Designing an antibody Fv against a Pseudonocardia cold-shock protein

The target is a cold-shock protein from Pseudonocardia: MAEGTVMWFDAERGVGRIAVDGGGELLVHYTQIDGGGRQSLRENDRVSFTVQASESGPRAVRVYTT

The starting Fv, with each chain numbered sequentially: VH: QVQLVQSGAEVKKPGSSVKVSCKASGGIFREYAYSWVRQAPGQGLEWMGGIDLIFDIVNYAQKFQGRVTITADESTSTAYMELSSLRSEDTAVYYCARRPLLDPDKLTLVWGQGTTVTVSS VL: QSVLTQPPSVSEAPRQRVTISCSGSSSNIGFLGVNWYQQLPGKAPKLLIYYGSKRSSGVSDRFSGSKSGTSASLAISGLQSEDEADYYCAAWDVSLNGRVFGGGTQLTVL

Structure prediction before any mutation:
């Protein structure tokens, strides 16, 4: 499990980017946000997540605000 | 049942380009990530790059940056890899592969059958 | 030039156990671990192990993976002649922003 800070989130497209603690950046899709209500994030939210390997690069999955 | 079917073998001259296709069946095309890996005769596997339509990104291996273009056509469920300025060392079998993008518990990787590209004068 | 280092070959007798090592760095193996692939002669690679230790669907429990820091191992027990193949480790490298493969290990069952 990893932690980071939301850099930006485009609510219309349902995609965003997370700055990972310790370095690096990961993309997130709204379907991977475990928020209870609206699956969305805001700039500067603190988040916890799992990193998923992908054929085009790693992604943040099971993302929730802390 | 084959889920990734690649285009046929190609013989190319140095300096030309090749575009290999990879047609997917089963599942929703944009819900998978697609990648290209090649293998020269008697050599190991070499990642070339990958594409993902949900995030609208393409990543290329540094070795191929500037020569490789990876695209996808959702209407035909087909991924493409084009390699330009071909050299004899680009002679290889080119594989496409895919895995589910949005299901963190489903990590099955499927490979195409491979496409042989021969670069000779 | 492989970013991940594997021995070029290993051999062992039938029914014995063999291990194949893969050495990398914190930017790859230390980040997400490795996948292990089996490639039989003339065939496309087949995923055996992902995230360092998880077995892909349909893969025999004779295959197991482990990871420690920036190194990983594939172990094959109960060696059979059909295990003769090339084995590759692969990892995502965050510094290169790309997937890297080891050079491959040729397994011979004597």
């Amino acid at each position: 499990m990893a932690e980071g800070t939301v850099m930006w989130f485009d609510a219309e497209r349902g995609v965003g980017r997370i700055a990972v603690d310790g370095g690096g950046e990961l993309l997130v899709h709204y379907t991977q946000i475990d928020g209870g209500g609206r699956q969305s994030l805001r700039e500067n939210d603190r988040v916890s997540f799992t990193v998923q390997a992908s054929e085009s690069g790693p992604r943040a999955v099971r993302v929730y605000t802390t | 049942q084959v889920q990734l079917v690649q285009s046929g073998a190609e013989v190319k001259k140095p300096g030309s380009s090749v575009k290999v296709s990879c047609k997917a069946s089963g599942g929703i095309f944009r819900e998978y990530a697609y990648s290209w890996v090649r293998q020269a005769p008697g050599q190991g596997l070499e990642w070339m790059g990958g594409i993902d339509l949900i995030f609208d990104i393409v990543n290329y291996a540094q070795k191929f940056q500037g020569r490789v273009t990876i695209t996808a056509d959702e209407s035909t469920s087909t991924a493409y890899m084009e390699l330009s300025s071909l050299r004899s060392e680009d002679t290889a079998v080119y594989y496409c592969a895919r895995r589910p993008l949005l299901d963190p518990d489903k990590l099955t990787l499927v490979w195409g059958q491979g496409t042989t590209v021969t670069v000779s004068s | 030039q492989s970013v991940l280092t594997q021995p070029p070959s290993v051999s062992e007798a039938p029914r014995q156990r063999v291990t194949i090592s893969c050495s990398g760095s914190s930017s790859n193996i230390g980040f997400l671990g490795v996948n292990w692939y089996q490639q039989l002669p003339g065939k496309a690679p087949k995923l055996l192990i992902y995230y360092g230790s998880k077995r892909s669907s349909g893969v025999s429990d004779r295959f197991s993976g482990s990871k420690s820091g920036t190194s990983a191992s594939l172990a094959i027990s109960g060696l059979q002649s059909e295990d003769e193949a090339d084995y590759y480790c692969a990892a995502w490298d965050v510094s290169l922003n790309g997937r890297v493969f080891g050079g491959g290990t040729q397994l011979t069952v004597l």

All structures and effects on binding here are computational predictions, not measurements.

Does the design with heavy Gly50Val + light Arg99Trp bind better or worse than the starting baseline?

Prediction: Better. In CDR-H2, heavy Val50 packs against target loop residues Glu55 and Ser56, which glycine only grazed. In CDR-L3, light Arg99 hydrogen-bonded to the backbone of target Ser54, while tryptophan bonds to that of Glu55. Added nonpolar bulk may cradle this loop, though neither change is tested alone. Both enter the baseline.

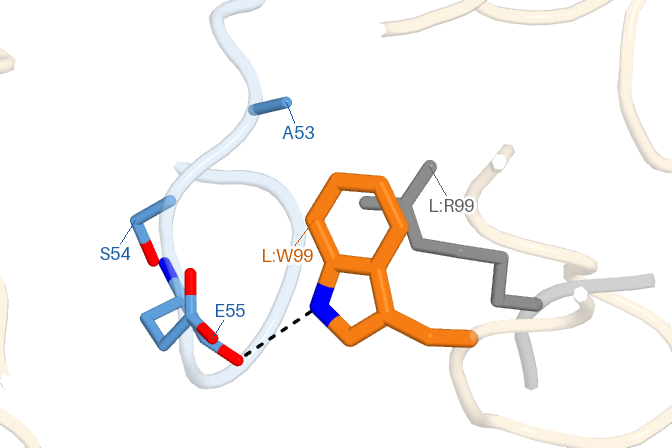
Light Arg99Trp beside target Ala53, Ser54 and Glu55, with the old side chain gray, the new one orange and the target blue. Dashes in these pictures mark polar contacts in a single prediction; the text counts only contacts that most of the models share.

Does heavy Val58Thr + heavy Pro104Val impair binding?

Prediction: No, it improves binding. In CDR-H3, heavy Val104 keeps proline's contact with target Gln32, adds packing against Arg59 and Val61, and makes a backbone hydrogen bond to Gln52. Heavy 58 makes no steady contact either way, so valine's fit is the likelier, though unproven, cause. Both changes are kept.

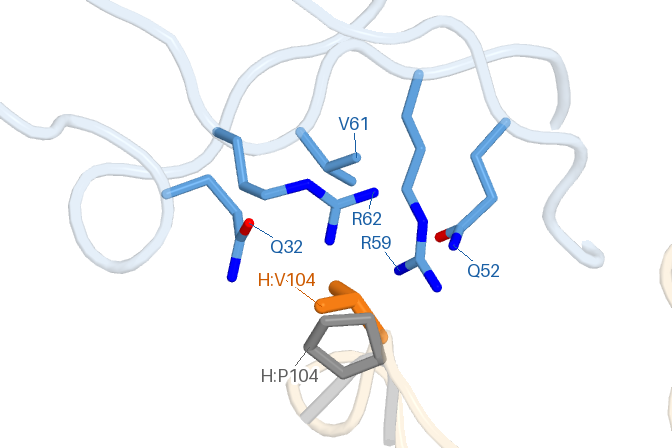
Heavy Pro104Val with target Gln32, Gln52, Arg59, Val61 and Arg62.

Does heavy Leu101Gly weaken or strengthen the grip?

Prediction: Neither, it is essentially unchanged. This CDR-H3 position loses its backbone hydrogen bond to target Arg59, but heavy Asp52 gains a salt bridge to that arginine, perhaps compensating. The baseline keeps leucine.

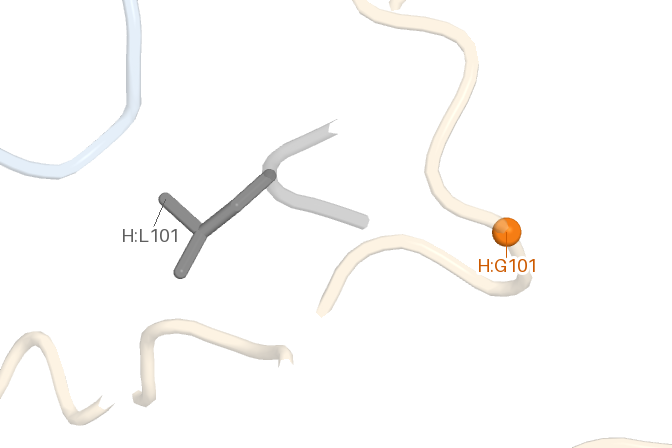
Heavy Leu101Gly, with the old binder laid onto the new pose and no target residue close enough to draw.

Is heavy Asp52Ser + light Trp92Asn a better binder than the baseline?

Prediction: No, it is far poorer. Heavy Asp52 in CDR-H2 hydrogen-bonded to target Ser56, and light Trp92 in CDR-L3 lay against Ser56, Gly57 and Pro58. The new design cannot be placed reliably, so its contacts are unknown. Smaller side chains may leave this stretch unsupported, and both changes are dropped.

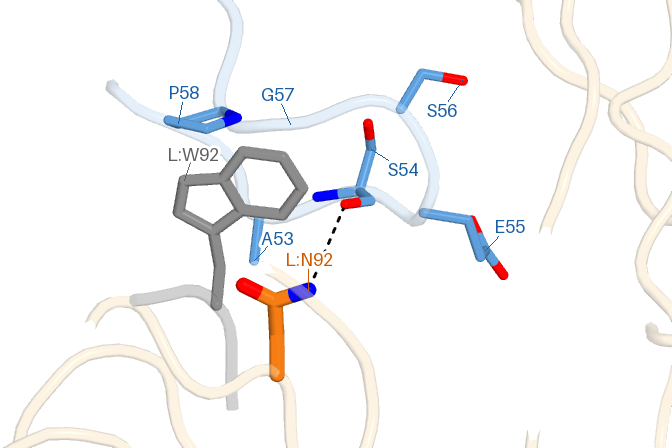
Light Trp92Asn with target Ala53 through Pro58.

With heavy Ala33Tyr + heavy Leu109Arg, is binding increased, decreased or unchanged?

Prediction: Greatly decreased. Heavy Ala33 in CDR-H1 sat against target Glu55, which heavy Leu109 in CDR-H3 only brushed. Arginine might seem a good partner for glutamate, but no trustworthy pose emerges. Either larger residue could crowd the site, and neither is kept.

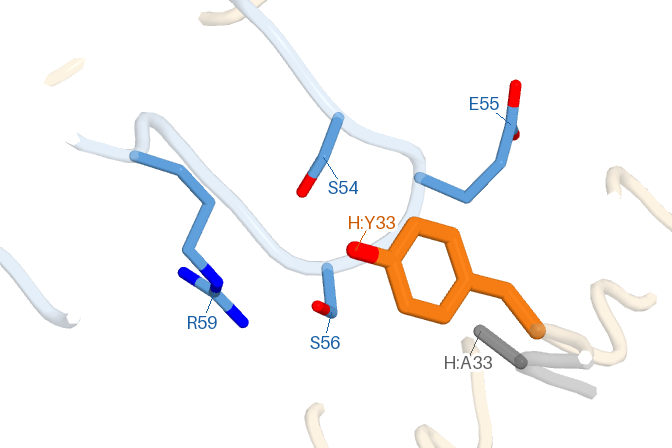
Heavy Ala33Tyr with target Ser54, Glu55, Ser56 and Arg59.

Does heavy Arg30Tyr bind better or worse than the baseline?

Prediction: Far worse. Neither residue at this CDR-H1 position touches the target steadily, so direct contacts do not explain the drop. Elsewhere, heavy Val104 loses its hold on target Gln32 and Arg59, hinting at an indirect effect. Arginine stays.

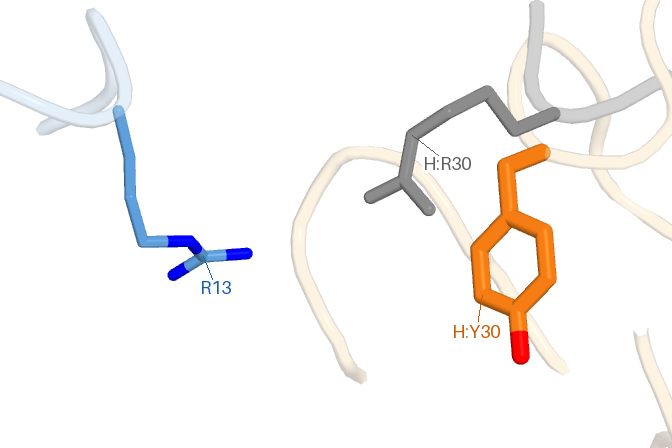
Heavy Arg30Tyr with target Arg13.

Does heavy Asp56Tyr + light Tyr51Gln impair binding?

Prediction: Yes, binding is impaired. In CDR-H2, heavy Asp56 formed a salt bridge with target Arg13, against which tyrosine merely packs. In CDR-L2, light Gln51 still touches target Gln52 but lacks tyrosine's hydrogen bonds to Gln52 and Arg59. Either polar loss could be responsible, and the baseline stands.

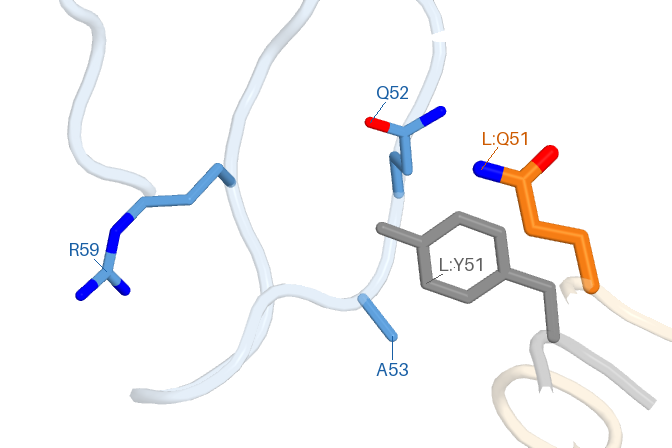
Light Tyr51Gln with target Gln52, Ala53 and Arg59.

Does heavy Arg99Thr weaken or strengthen the grip?

Prediction: It strengthens it. Heavy Arg99 in CDR-H3 began with a salt bridge to target Glu55, but in the baseline it only packs there, close to the like charge of target Arg59. Threonine keeps the packing and probably relieves the repulsion. It joins the baseline.

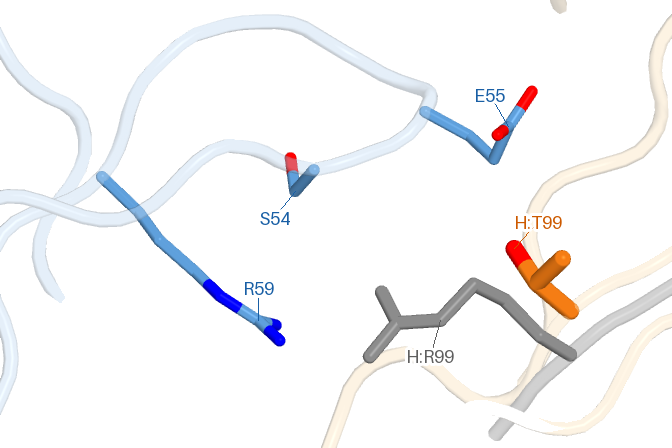
Heavy Arg99Thr with target Ser54, Glu55 and Arg59.

Is heavy Ile57Phe + light Tyr51Phe a better binder than the baseline?

Prediction: No, it is much poorer. In CDR-H2, heavy Phe57 keeps isoleucine's contact with target Leu27 and adds Ser56. Light Phe51 packs along target Val51 to Ala53 but has no hydroxyl to bond with Gln52 and Arg59. As with glutamine at light 51, those lost bonds may matter, though each change there has a companion. Both are discarded.

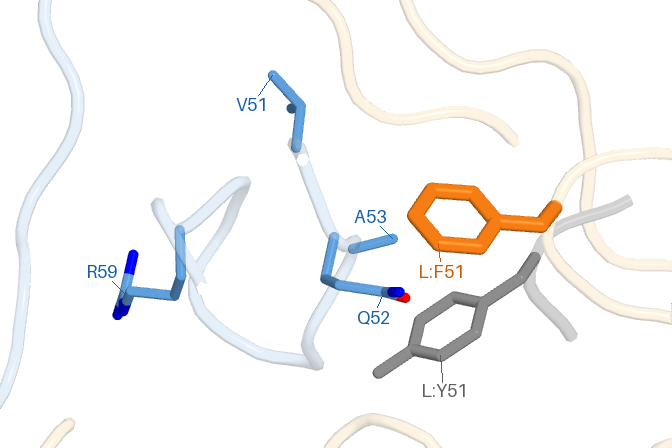
Light Tyr51Phe with target Val51, Gln52, Ala53 and Arg59.

With heavy Thr99 now in place, does heavy Leu101Gly leave binding increased, decreased or unchanged?

Prediction: Decreased. The backbone bond to target Arg59 disappears again, and this time heavy Ser35 also loses its hydrogen bond to target Glu55. Glycine may loosen CDR-H3 at a cost that depends on its neighbours, since it was tolerated alongside heavy Arg99. Leucine stays.

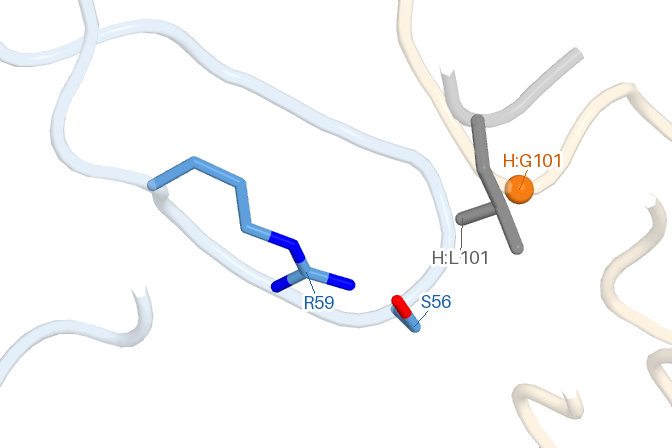
Heavy Leu101Gly with target Ser56 and Arg59.

Does heavy Leu102Tyr bind better or worse than the baseline?

Prediction: Far worse. Tyrosine keeps leucine's packing against target His29 and even adds a hydrogen bond to it. However, heavy Leu101 loses its bond to target Arg59, and heavy Val104 leaves Gln32 and Arg59. The larger ring may displace CDR-H3, and it is not kept.

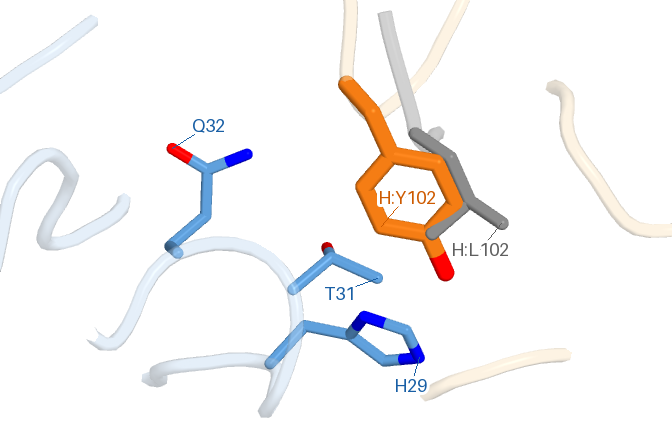
Heavy Leu102Tyr with target His29, Thr31 and Gln32.

Does heavy Asp52Asn + light Leu32Phe impair binding?

Prediction: Yes, severely. Heavy Asn52 still bonds to target Ser56, and light Phe32 in CDR-L1 meets the same target residues as leucine: Val51, Gln52, Ala53 and Pro58. Nearby, light Phe31 leaves target Pro58 and light Tyr51 loses its bond to Gln52. Crowding by the ring or loss of aspartate's charge could be the cause. The baseline stands.

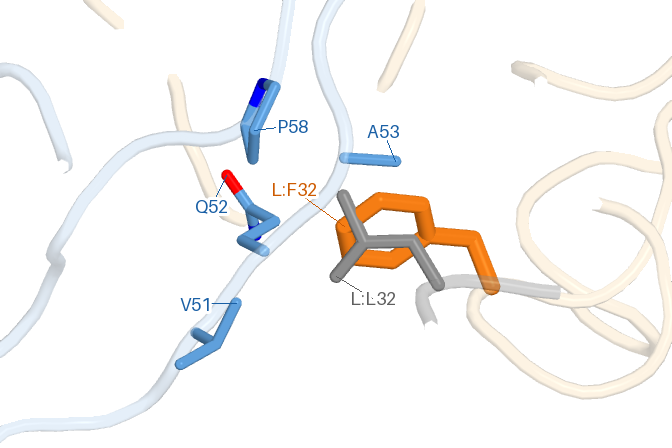
Light Leu32Phe with target Val51, Gln52, Ala53 and Pro58.

Does heavy Val104Pro + light Trp99Gly weaken or strengthen the grip?

Prediction: It weakens it greatly. Heavy Pro104 retains most of valine's contacts but loses target Arg59. Light Gly99 gives up both tryptophan's packing on target Glu55 and its hydrogen bond to that backbone, plausibly leaving a hollow beside the loop. The two effects cannot be separated, and neither change is kept.

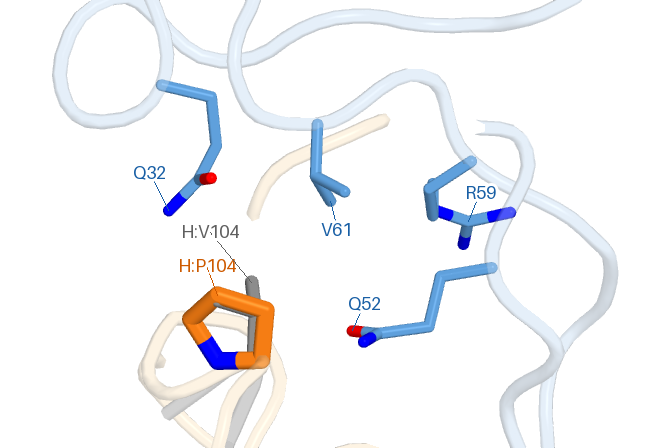
Heavy Val104Pro with target Gln32, Gln52, Arg59 and Val61.

Is heavy Thr99Glu + light Trp99Tyr a better binder than the baseline?

Prediction: No, it is far poorer. Heavy Glu99 trades packing on target Glu55 for hydrogen bonds to Ser54 and Ser56, while heavy Asp52 loses Ser56. Light Tyr99 packs on target Ser54 and Glu55 without tryptophan's bond to the backbone. A negative charge so near Glu55 may contribute to the drop. Both changes are set aside.

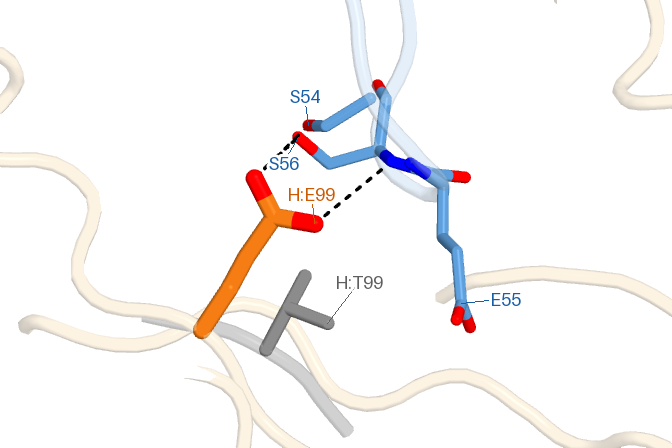
Heavy Thr99Glu with target Ser54, Glu55 and Ser56.

With heavy Val104Phe + light Leu32Tyr, is binding increased, decreased or unchanged?

Prediction: Sharply decreased. Heavy Phe104 reaches target Arg62 in place of Arg59, and light Tyr32 loses leucine's contacts with target Gln52 and Ala53. As with light Phe32, the neighbouring light Phe31 leaves target Pro58, suggesting that rings fit poorly at light 32, although either change could be at fault. Neither is kept.

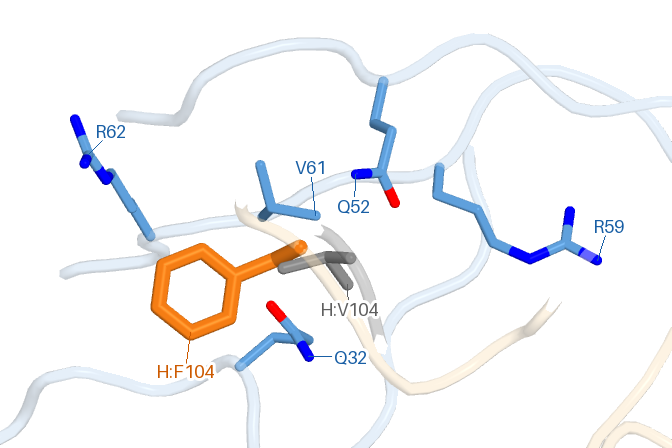
Heavy Val104Phe with target Gln32, Gln52, Arg59, Val61 and Arg62.

The best design is heavy Gly50Val + heavy Val58Thr + heavy Arg99Thr + heavy Pro104Val + light Arg99Trp. It is predicted to bind far better than the start, with moderate confidence in its interface: VH: QVQLVQSGAEVKKPGSSVKVSCKASGGIFREYAYSWVRQAPGQGLEWMGVIDLIFDITNYAQKFQGRVTITADESTSTAYMELSSLRSEDTAVYYCARTPLLDVDKLTLVWGQGTTVTVSS VL: QSVLTQPPSVSEAPRQRVTISCSGSSSNIGFLGVNWYQQLPGKAPKLLIYYGSKRSSGVSDRFSGSKSGTSASLAISGLQSEDEADYYCAAWDVSLNGWVFGGGTQLTVL

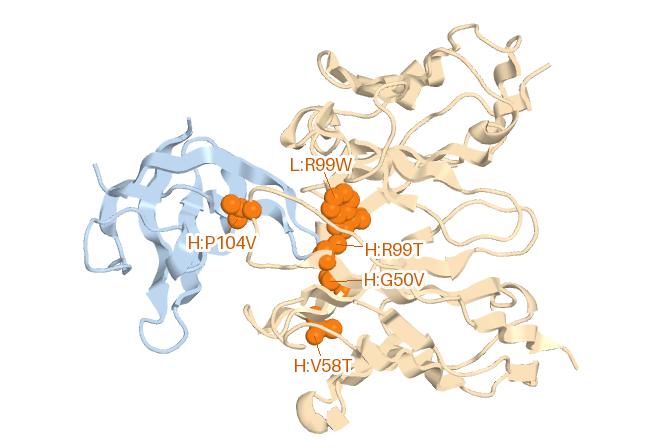
The final complex, with the target pale blue, the binder pale orange and side chains that differ from the start as orange spheres.

The predictions favor a binder that encloses the target's Val51 to Arg59 stretch. Around target Glu55, they favor compact, uncharged residues at heavy 50 and 99, a hydrogen bond from heavy Ser35 and the large ring of light Trp99. Heavy Asp52 bonds to target Ser56, light Trp92 and Phe31 cover Pro58, and light Tyr51 offers its hydroxyl to Gln52 and Arg59. Aliphatic side chains suit light 32 and heavy 101, 102 and 104, while heavy Phe55, never varied, covers target Val15 and Leu27 to His29.

The predictions argue against charge at heavy 99, tyrosine at heavy 30 or 102, and glycine at heavy 101 alongside heavy Thr99. Less certainly, because the changes came in pairs, they disfavor rings at light 32 or heavy 33 and 104, removing either light-chain tryptophan from the interface, and replacing heavy Asp52, heavy Asp56 or light Tyr51.